The target, a superfamily 3 helicase domain-containing protein from Bacillota: MVNLLIGPKGTGKTQIMIDLANKAVKDCNGNVVFIKKSHQDTFNLSFDIRVICMDDYAKVTGADAYLGFIYGMLSANHDIEAVFIDGLLKHSGISSDHMPAFIEELKNISKNDNVDFYVSLSAEKDSLAGVDMTDCTLLN

The starting binder, a nanobody of 116 residues: QLQLVESGGGLVQAGGSMRLSCAASGSFIGSLDGWHRQAPGKQRELVAAIEGDETREDDSVKGRFTISRDNTKNTVYLQMNSLKVEDTAVYYCARRELGIGGRHYWGQGTQVTVSS

In silico complex, binder last:
């Protein structure tokens, strides 16, 4: 399942993502991964969550590179049950025009690897008109 | 493998002070270190955390507990002042490494008992 949290900057999406991740790590037997841009504000994430800061991986930019990063992570760690991606548009280098294809591939990965994705996007809901919301859950 | 070893726990009277230490065996510089506690019948809760030069303490212990780190000794401390009976718990140190290969580590715990 791909779960989307969409809204303008400053609407509390990061805190909602943190709260969901902290709940998920309590409720699942596998690993939870939280992907964010920077090293700041990791205090609120459970110590049982694996945190990845994409500023450490400067060459991972654009849809294909980001998907390759996800494929590599999941191939090396079969125990991952949930992946949280906070502020995807802030750090991924993925343009809004390529977002529909990226979300479709996340759905494929979710089905194939039995992983739930949670993605926050700083965008207006109308700006996602090209995204197929079938098999997605809108959390807000 | 990294091991975290707590020390400094024990029995203390209410209003007293105690310092917990968490030494890491093995060479490593942690990214986030913290102390959690678990009282009987309660869930484990974060007490204080340190990342770089930034610290946070839970509201229940603000002004009374201070977390610090000595990088030369690879040791994290929790200074506990003005102890209350409600602070009685098993205290666990923890460390979280960042990145794909990062791990998280928990100590075995040390008992702190605050008597009236």

The site centred on a short helix and loop of the target that displayed two phenylalanines, F43 and F47, followed by a strand carrying R50 and V51. The nanobody's CDR2 lay against F43, its CDR1 touched both rings, and its CDR3 reached from F47 along the strand toward the target's F69. Numbering runs sequentially along each chain and follows no antibody scheme. All structures and binding changes here were computed, and none was measured. Each variant was made from the best design so far, called the template.

The first variant carried A49I in CDR2, where the alanine rested against the target's F43. Predicted binding was far weaker. No reliable pose emerged, so there were no new contacts to inspect, but a branched side chain may have been too large for the space beside that ring.

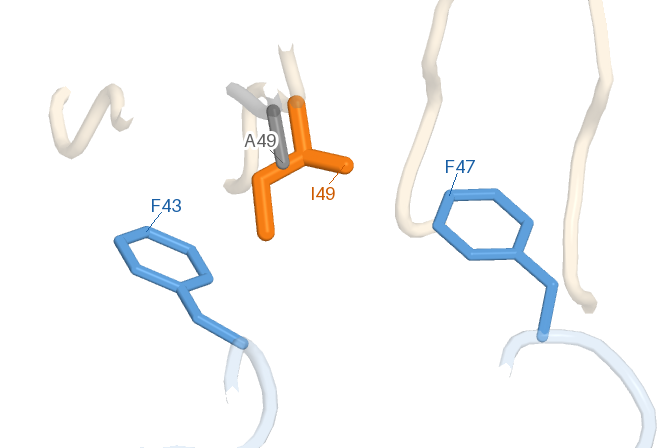
A49I beside target F43 and F47, with the old side chain gray, the new one orange and the target's residues blue. In every panel, a dashed line is a polar contact in that particular model; the text counts only contacts that most of the models share.

I100W changed a CDR3 isoleucine that touched the target's F69 and hydrogen bonded through its backbone to R50. Predicted binding stayed about the same, and the template was kept. The tryptophan spread across target I52, F69, G72 and M73 but lost the backbone bond, so the extra packing perhaps only paid for that loss.

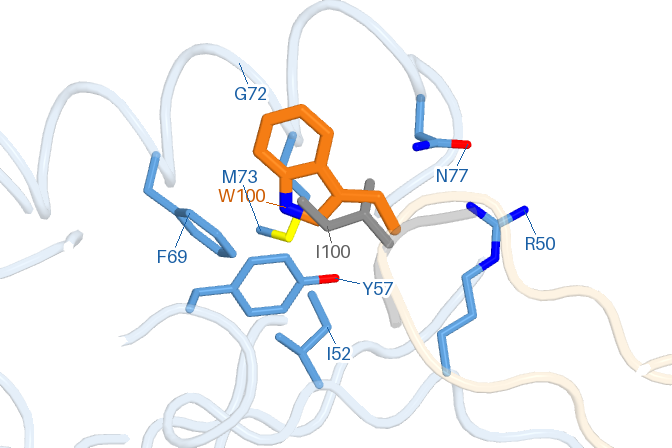
I100W among target R50, I52, F69, G72 and M73.

In CDR1, L32E replaced a leucine lying against target F43 and F47. The modelled interface improved, and this variant became the template. The glutamate still touched both rings and added a hydrogen bond to target T42. Nearby, the binder's E51 gained a bond to H39, while its R96 traded one to T42 for one to the I49 backbone. Glutamate probably suited this spot because its methylenes could pack while its carboxylate reached a polar partner.

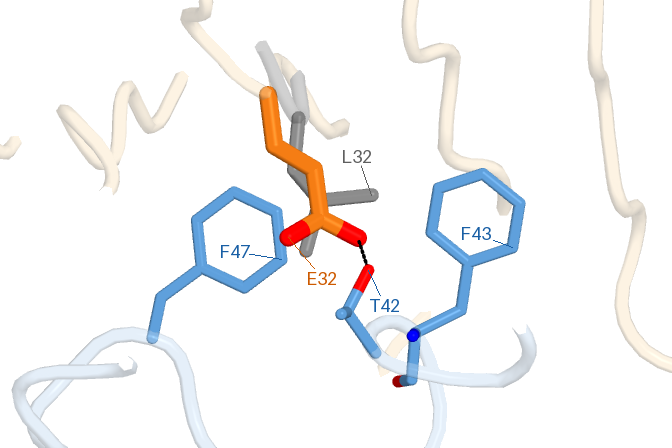
L32E with target T42, F43 and F47.

Two CDR2 edits came together in E51F and E54D. E51 had hydrogen bonded to target H39 and T42 and leaned on H39 and F43, whereas E54 only grazed F43. The pair made no appreciable difference to predicted binding and was dropped. F51 kept the packing without the hydrogen bonds, and D54 remained peripheral, suggesting that those bonds were dispensable or that the ring compensated.

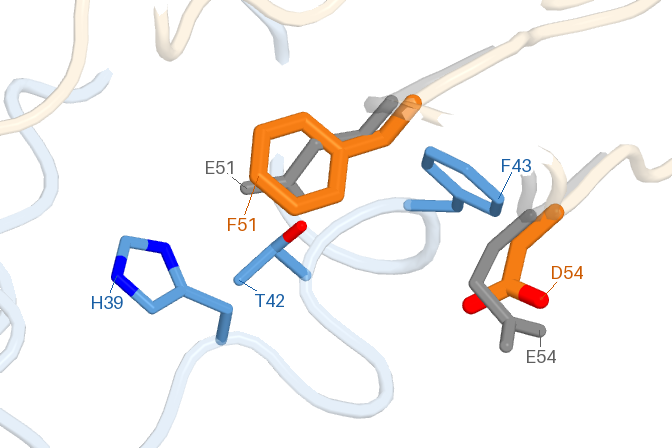
E51F and E54D near target H39, T42 and F43.

The next variant combined A94Y and R96T in CDR3. A94 sat against target F47, and R96 bonded to the backbone of target T42, L45, S46 and I49 while contacting L45, F47 and V51. This design was predicted to bind far more weakly and could not be placed with confidence. Crowding by tyrosine or the loss of arginine's reach could each have been responsible.

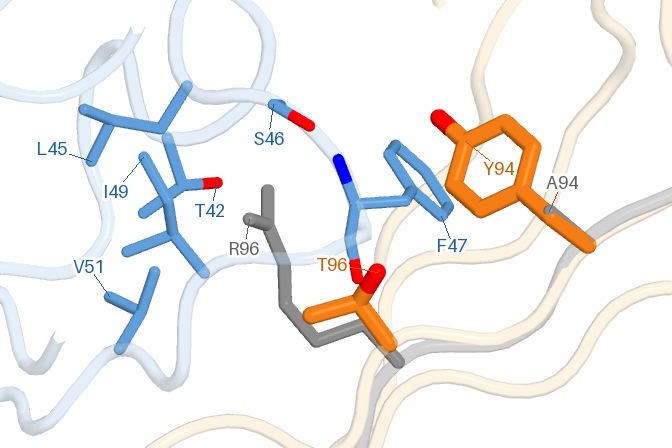
A94Y and R96T laid onto the template's pose, with target T42, L45, S46, F47, I49 and V51.

R96Y altered only that arginine, with its bonds to the target's backbone. The modelled interface deteriorated sharply, leaving no trustworthy pose. A guanidinium group can donate hydrogen bonds to several carbonyls at once, an arrangement that a rigid ring with a single hydroxyl presumably could not reproduce.

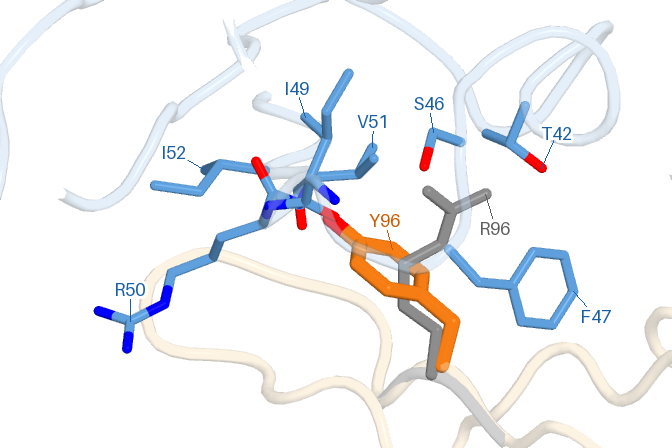
R96Y laid onto the template's pose, near target T42, S46, F47, I49 and V51.

R96H put a smaller ring in place of the same backbone-binding arginine. Again predicted binding was much weaker, and the pose was uncertain. Histidine can donate hydrogen bonds, but it is shorter and usually neutral, and it probably could not span the target's loop.

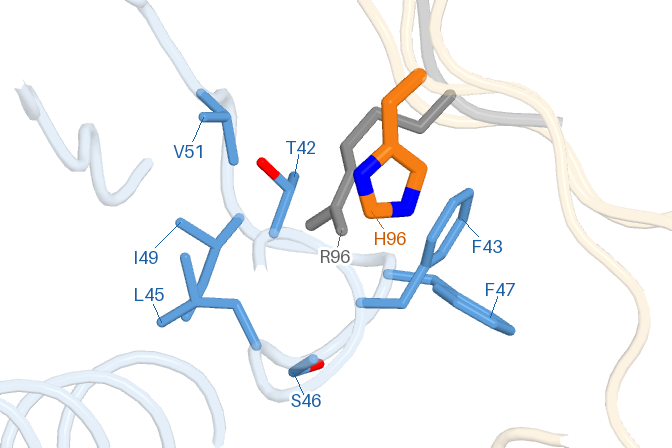
R96H with target T42, L45, S46, F47 and I49.

A94M and G99M enlarged two small CDR3 residues, the alanine against target F47 and a glycine paired backbone to backbone with target V51. Predicted binding fell steeply, with no dependable pose. Either methionine might have crowded a close approach to the target, and the variant did not separate their effects.

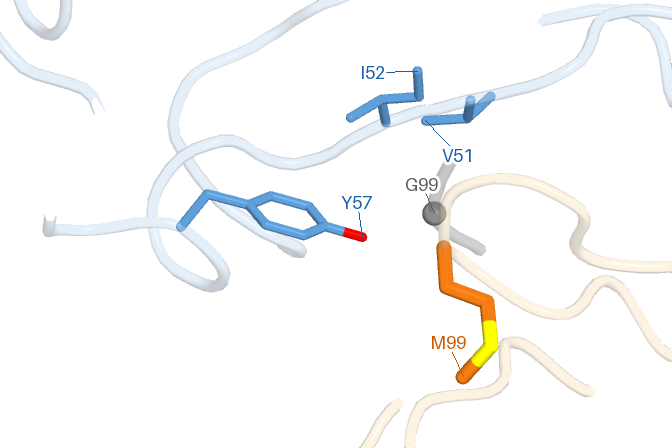
G99M beside target V51, I52 and Y57.

E32I was then paired with I100L. In the template, E32 bonded to target T42 and touched both phenylalanines, while I100 contacted target I52, Y57, F69 and M73 and made backbone bonds to R50 and Y57. The variant was predicted to bind more weakly. I32 kept the ring contacts but could not bond to T42, and L100 lost the R50 bond and the packing against Y57 and F69. Both sets of losses may have contributed.

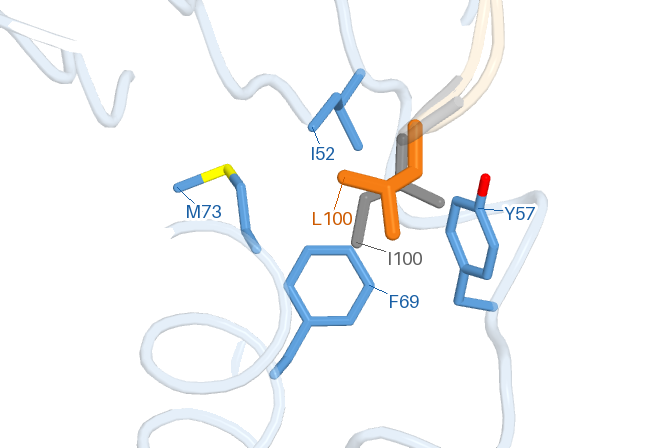
I100L among target I52, Y57, F69 and M73.

Back in CDR2, R56H replaced an arginine that lay on target F43 and hydrogen bonded to N44. Predicted binding was far stronger, and the edit joined L32E in the template. The histidine kept the F43 contact and gave up the N44 bond. Packing around F43 also shifted, as the binder's framework L46 came into contact and its E32, A49 and E51 ceased to pack there. A compact ring may have let F43 settle more comfortably, although the contacts alone did not explain so large a gain.

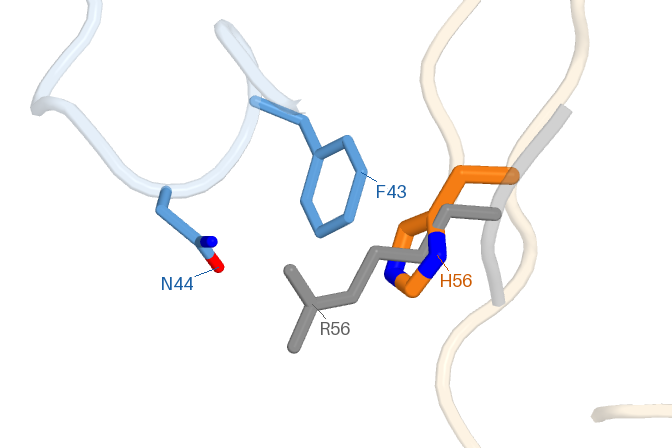
R56H with target F43 and N44.

L98F and H104S were made together in CDR3, where the leucine touched target V51 and the histidine lay against F47 and D48. The result was predicted to bind more tightly, and both edits were carried forward. F98 covered target H39, T42, V51 and C53, while S104 hydrogen bonded to the F47 backbone. The backbone of the binder's I100 also switched partners from Y57 to R50. The broader packing, the new bond or both could have supplied the gain.

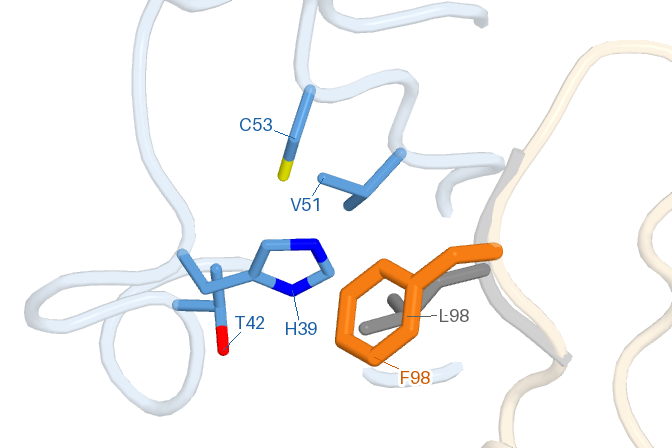
L98F against target H39, T42, V51 and C53.

E32W replaced the CDR1 glutamate, which by now bonded to target T42 and the F43 backbone and touched T42 and F47. The modelled interface was neither better nor worse to any clear degree, so the template stood. Tryptophan bonded to the target's H39 backbone and contacted H39, T42, F43, F47, V51 and C53, but the binder's F98 lost T42, V51 and C53. The two large rings seemed to compete for one surface.

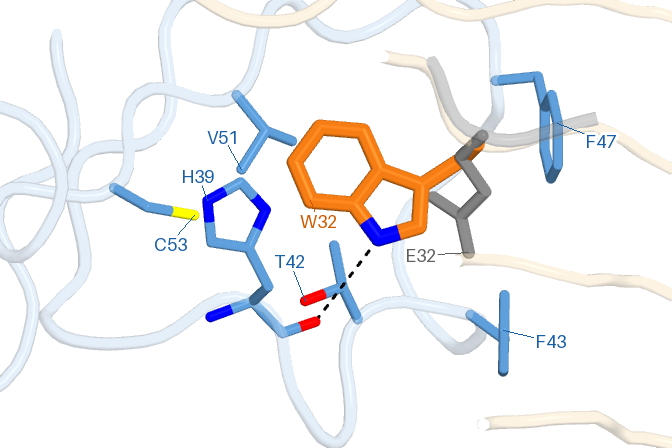
E32W with target H39, T42, F43, F47, V51 and C53.

H56Y exchanged the histidine resting on target F43 for a larger aromatic residue. Predicted binding weakened. Tyrosine still touched F43, but the binder's E32, A49 and E51 returned to packing against that residue, and E32 lost its bond to the F43 backbone. The extra bulk may have pushed the interface back toward its earlier arrangement.

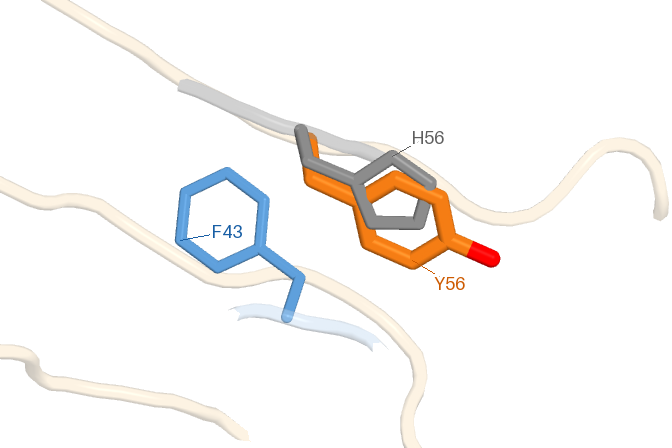
H56Y beside target F43.

With H56V, a small branched side chain took over the histidine's contact with target F43. The modelled interface deteriorated here too. Valine reached F43, but the binder's L46 no longer did, and E32 again lost its backbone partner. Since arginine, tyrosine and valine all trailed histidine, the position appeared to favor a small, flat, polar ring over mere contact.

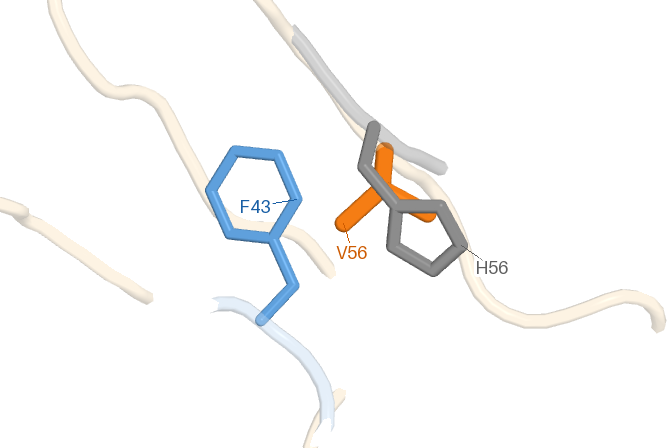
H56V beside target F43.

A94G removed the methyl group that touched target F47. Predicted binding was essentially unchanged, and alanine stayed in the template. Glycine only brushed the ring, while the binder's E51 regained a hydrogen bond to T42. The methyl apparently contributed little, or the recovered bond offset its loss.

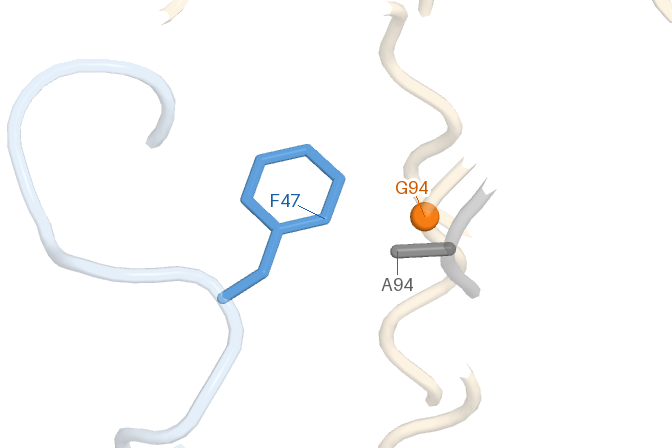
A94G next to target F47.

F98M put a flexible chain in place of the ring covering target H39, T42, V51 and C53. This left predicted binding about level, and the phenylalanine was retained. Methionine held on to H39 and V51, and the binder's E51 again bonded to T42. A sizeable hydrophobic side chain seemed sufficient here, whether aromatic or not.

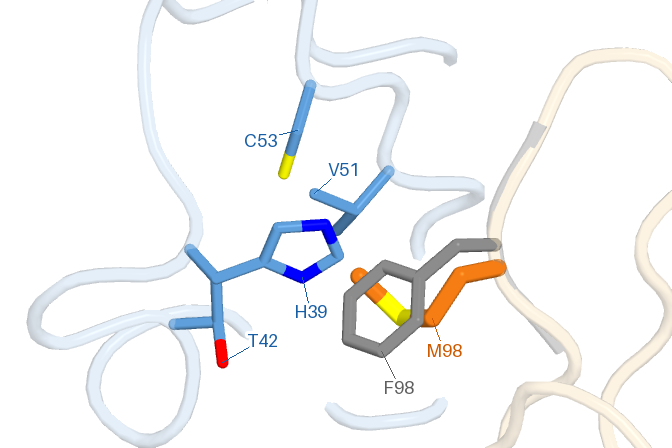
F98M with target H39, T42, V51 and C53.

R96K and I100L were combined in CDR3. The arginine bonded to the backbone of target T42, L45, S46 and I49, and the isoleucine touched F69 and M73 with a backbone bond to R50. The variant was predicted to bind far more weakly. Lysine kept the L45 and S46 bonds and the packing on F47 and V51, but missed T42 and I49. Leucine added target I52 and lost the R50 bond. Positive charge alone probably could not replace arginine's geometry, though I100L may have shared the blame.

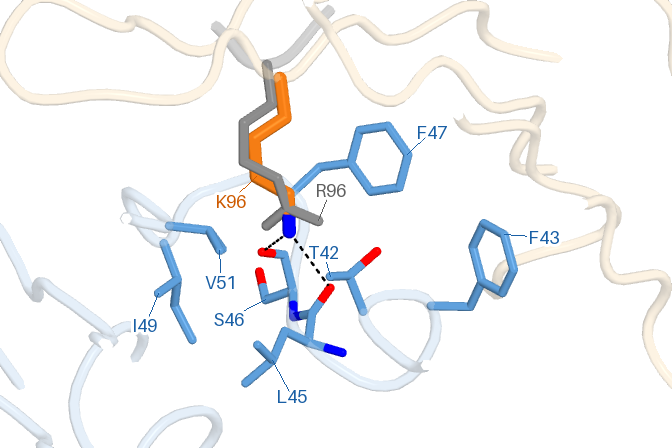
R96K with target T42, L45, S46, F47, I49 and V51.

R96M, made alone, substituted an uncharged chain for the arginine that bonded to the target's backbone and lay along F47 and V51. Predicted binding was weaker. Methionine preserved that packing but made none of the hydrogen bonds, which suggested that the bonds mattered in their own right. Its slim shape may explain why the penalty was milder than for tyrosine or histidine, although those were tried on an earlier template.

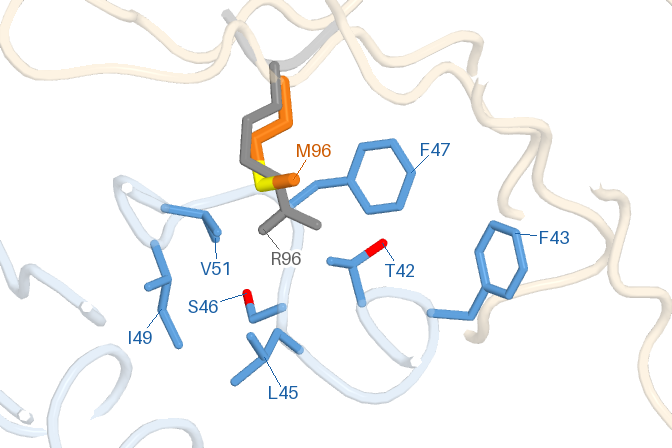
R96M with target T42, L45, S46, F47, I49 and V51.

The best design overall carried L32E, R56H, L98F and H104S. It had a confidently modelled interface and was predicted to bind far more tightly than the starting nanobody.

Its sequence: QLQLVESGGGLVQAGGSMRLSCAASGSFIGSEDGWHRQAPGKQRELVAAIEGDETHEDDSVKGRFTISRDNTKNTVYLQMNSLKVEDTAVYYCARREFGIGGRSYWGQGTQVTVSS

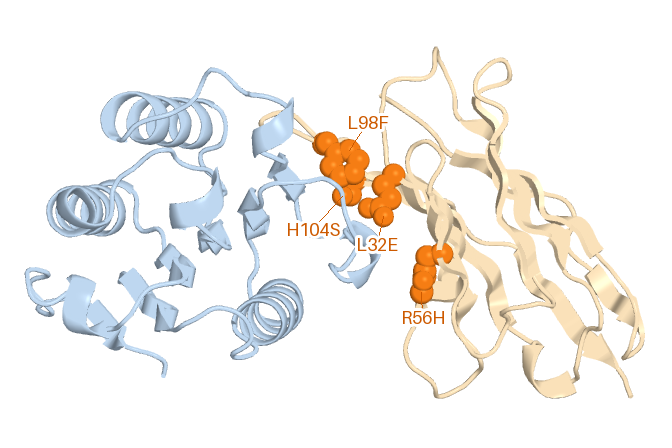
The whole final complex, with the target pale blue, the binder pale orange and the side chains from L32E, R56H, L98F and H104S as orange spheres.

Taken together, the predictions favored a binder that surrounded the target's F43 and F47 while hydrogen bonding to the backbone around them. Arginine at binder position 96 was central, reaching the backbone of T42, L45, S46 and I49, and every variant that replaced it lost ground. Histidine was the preferred partner for F43 at position 56, and glutamate at 32 combined packing with a bond to T42. Phenylalanine or methionine at 98, over H39 and V51, was favored in company with serine at 104, which bonded to the F47 backbone. The binder's G99, I100 and G102 held the target's strand through their backbones, while framework H36 and W106 flanked F47.

The predictions argued against rings or other substitutes at binder position 96, against arginine, tyrosine or valine at 56, and against isoleucine at 49. Keeping 94 and 99 small also looked prudent, although bulk there was tested only in paired edits. Tryptophan at 32 or 100 touched more of the target without improving predicted binding, so added surface seemed of little use when it displaced a neighbour or cost a hydrogen bond.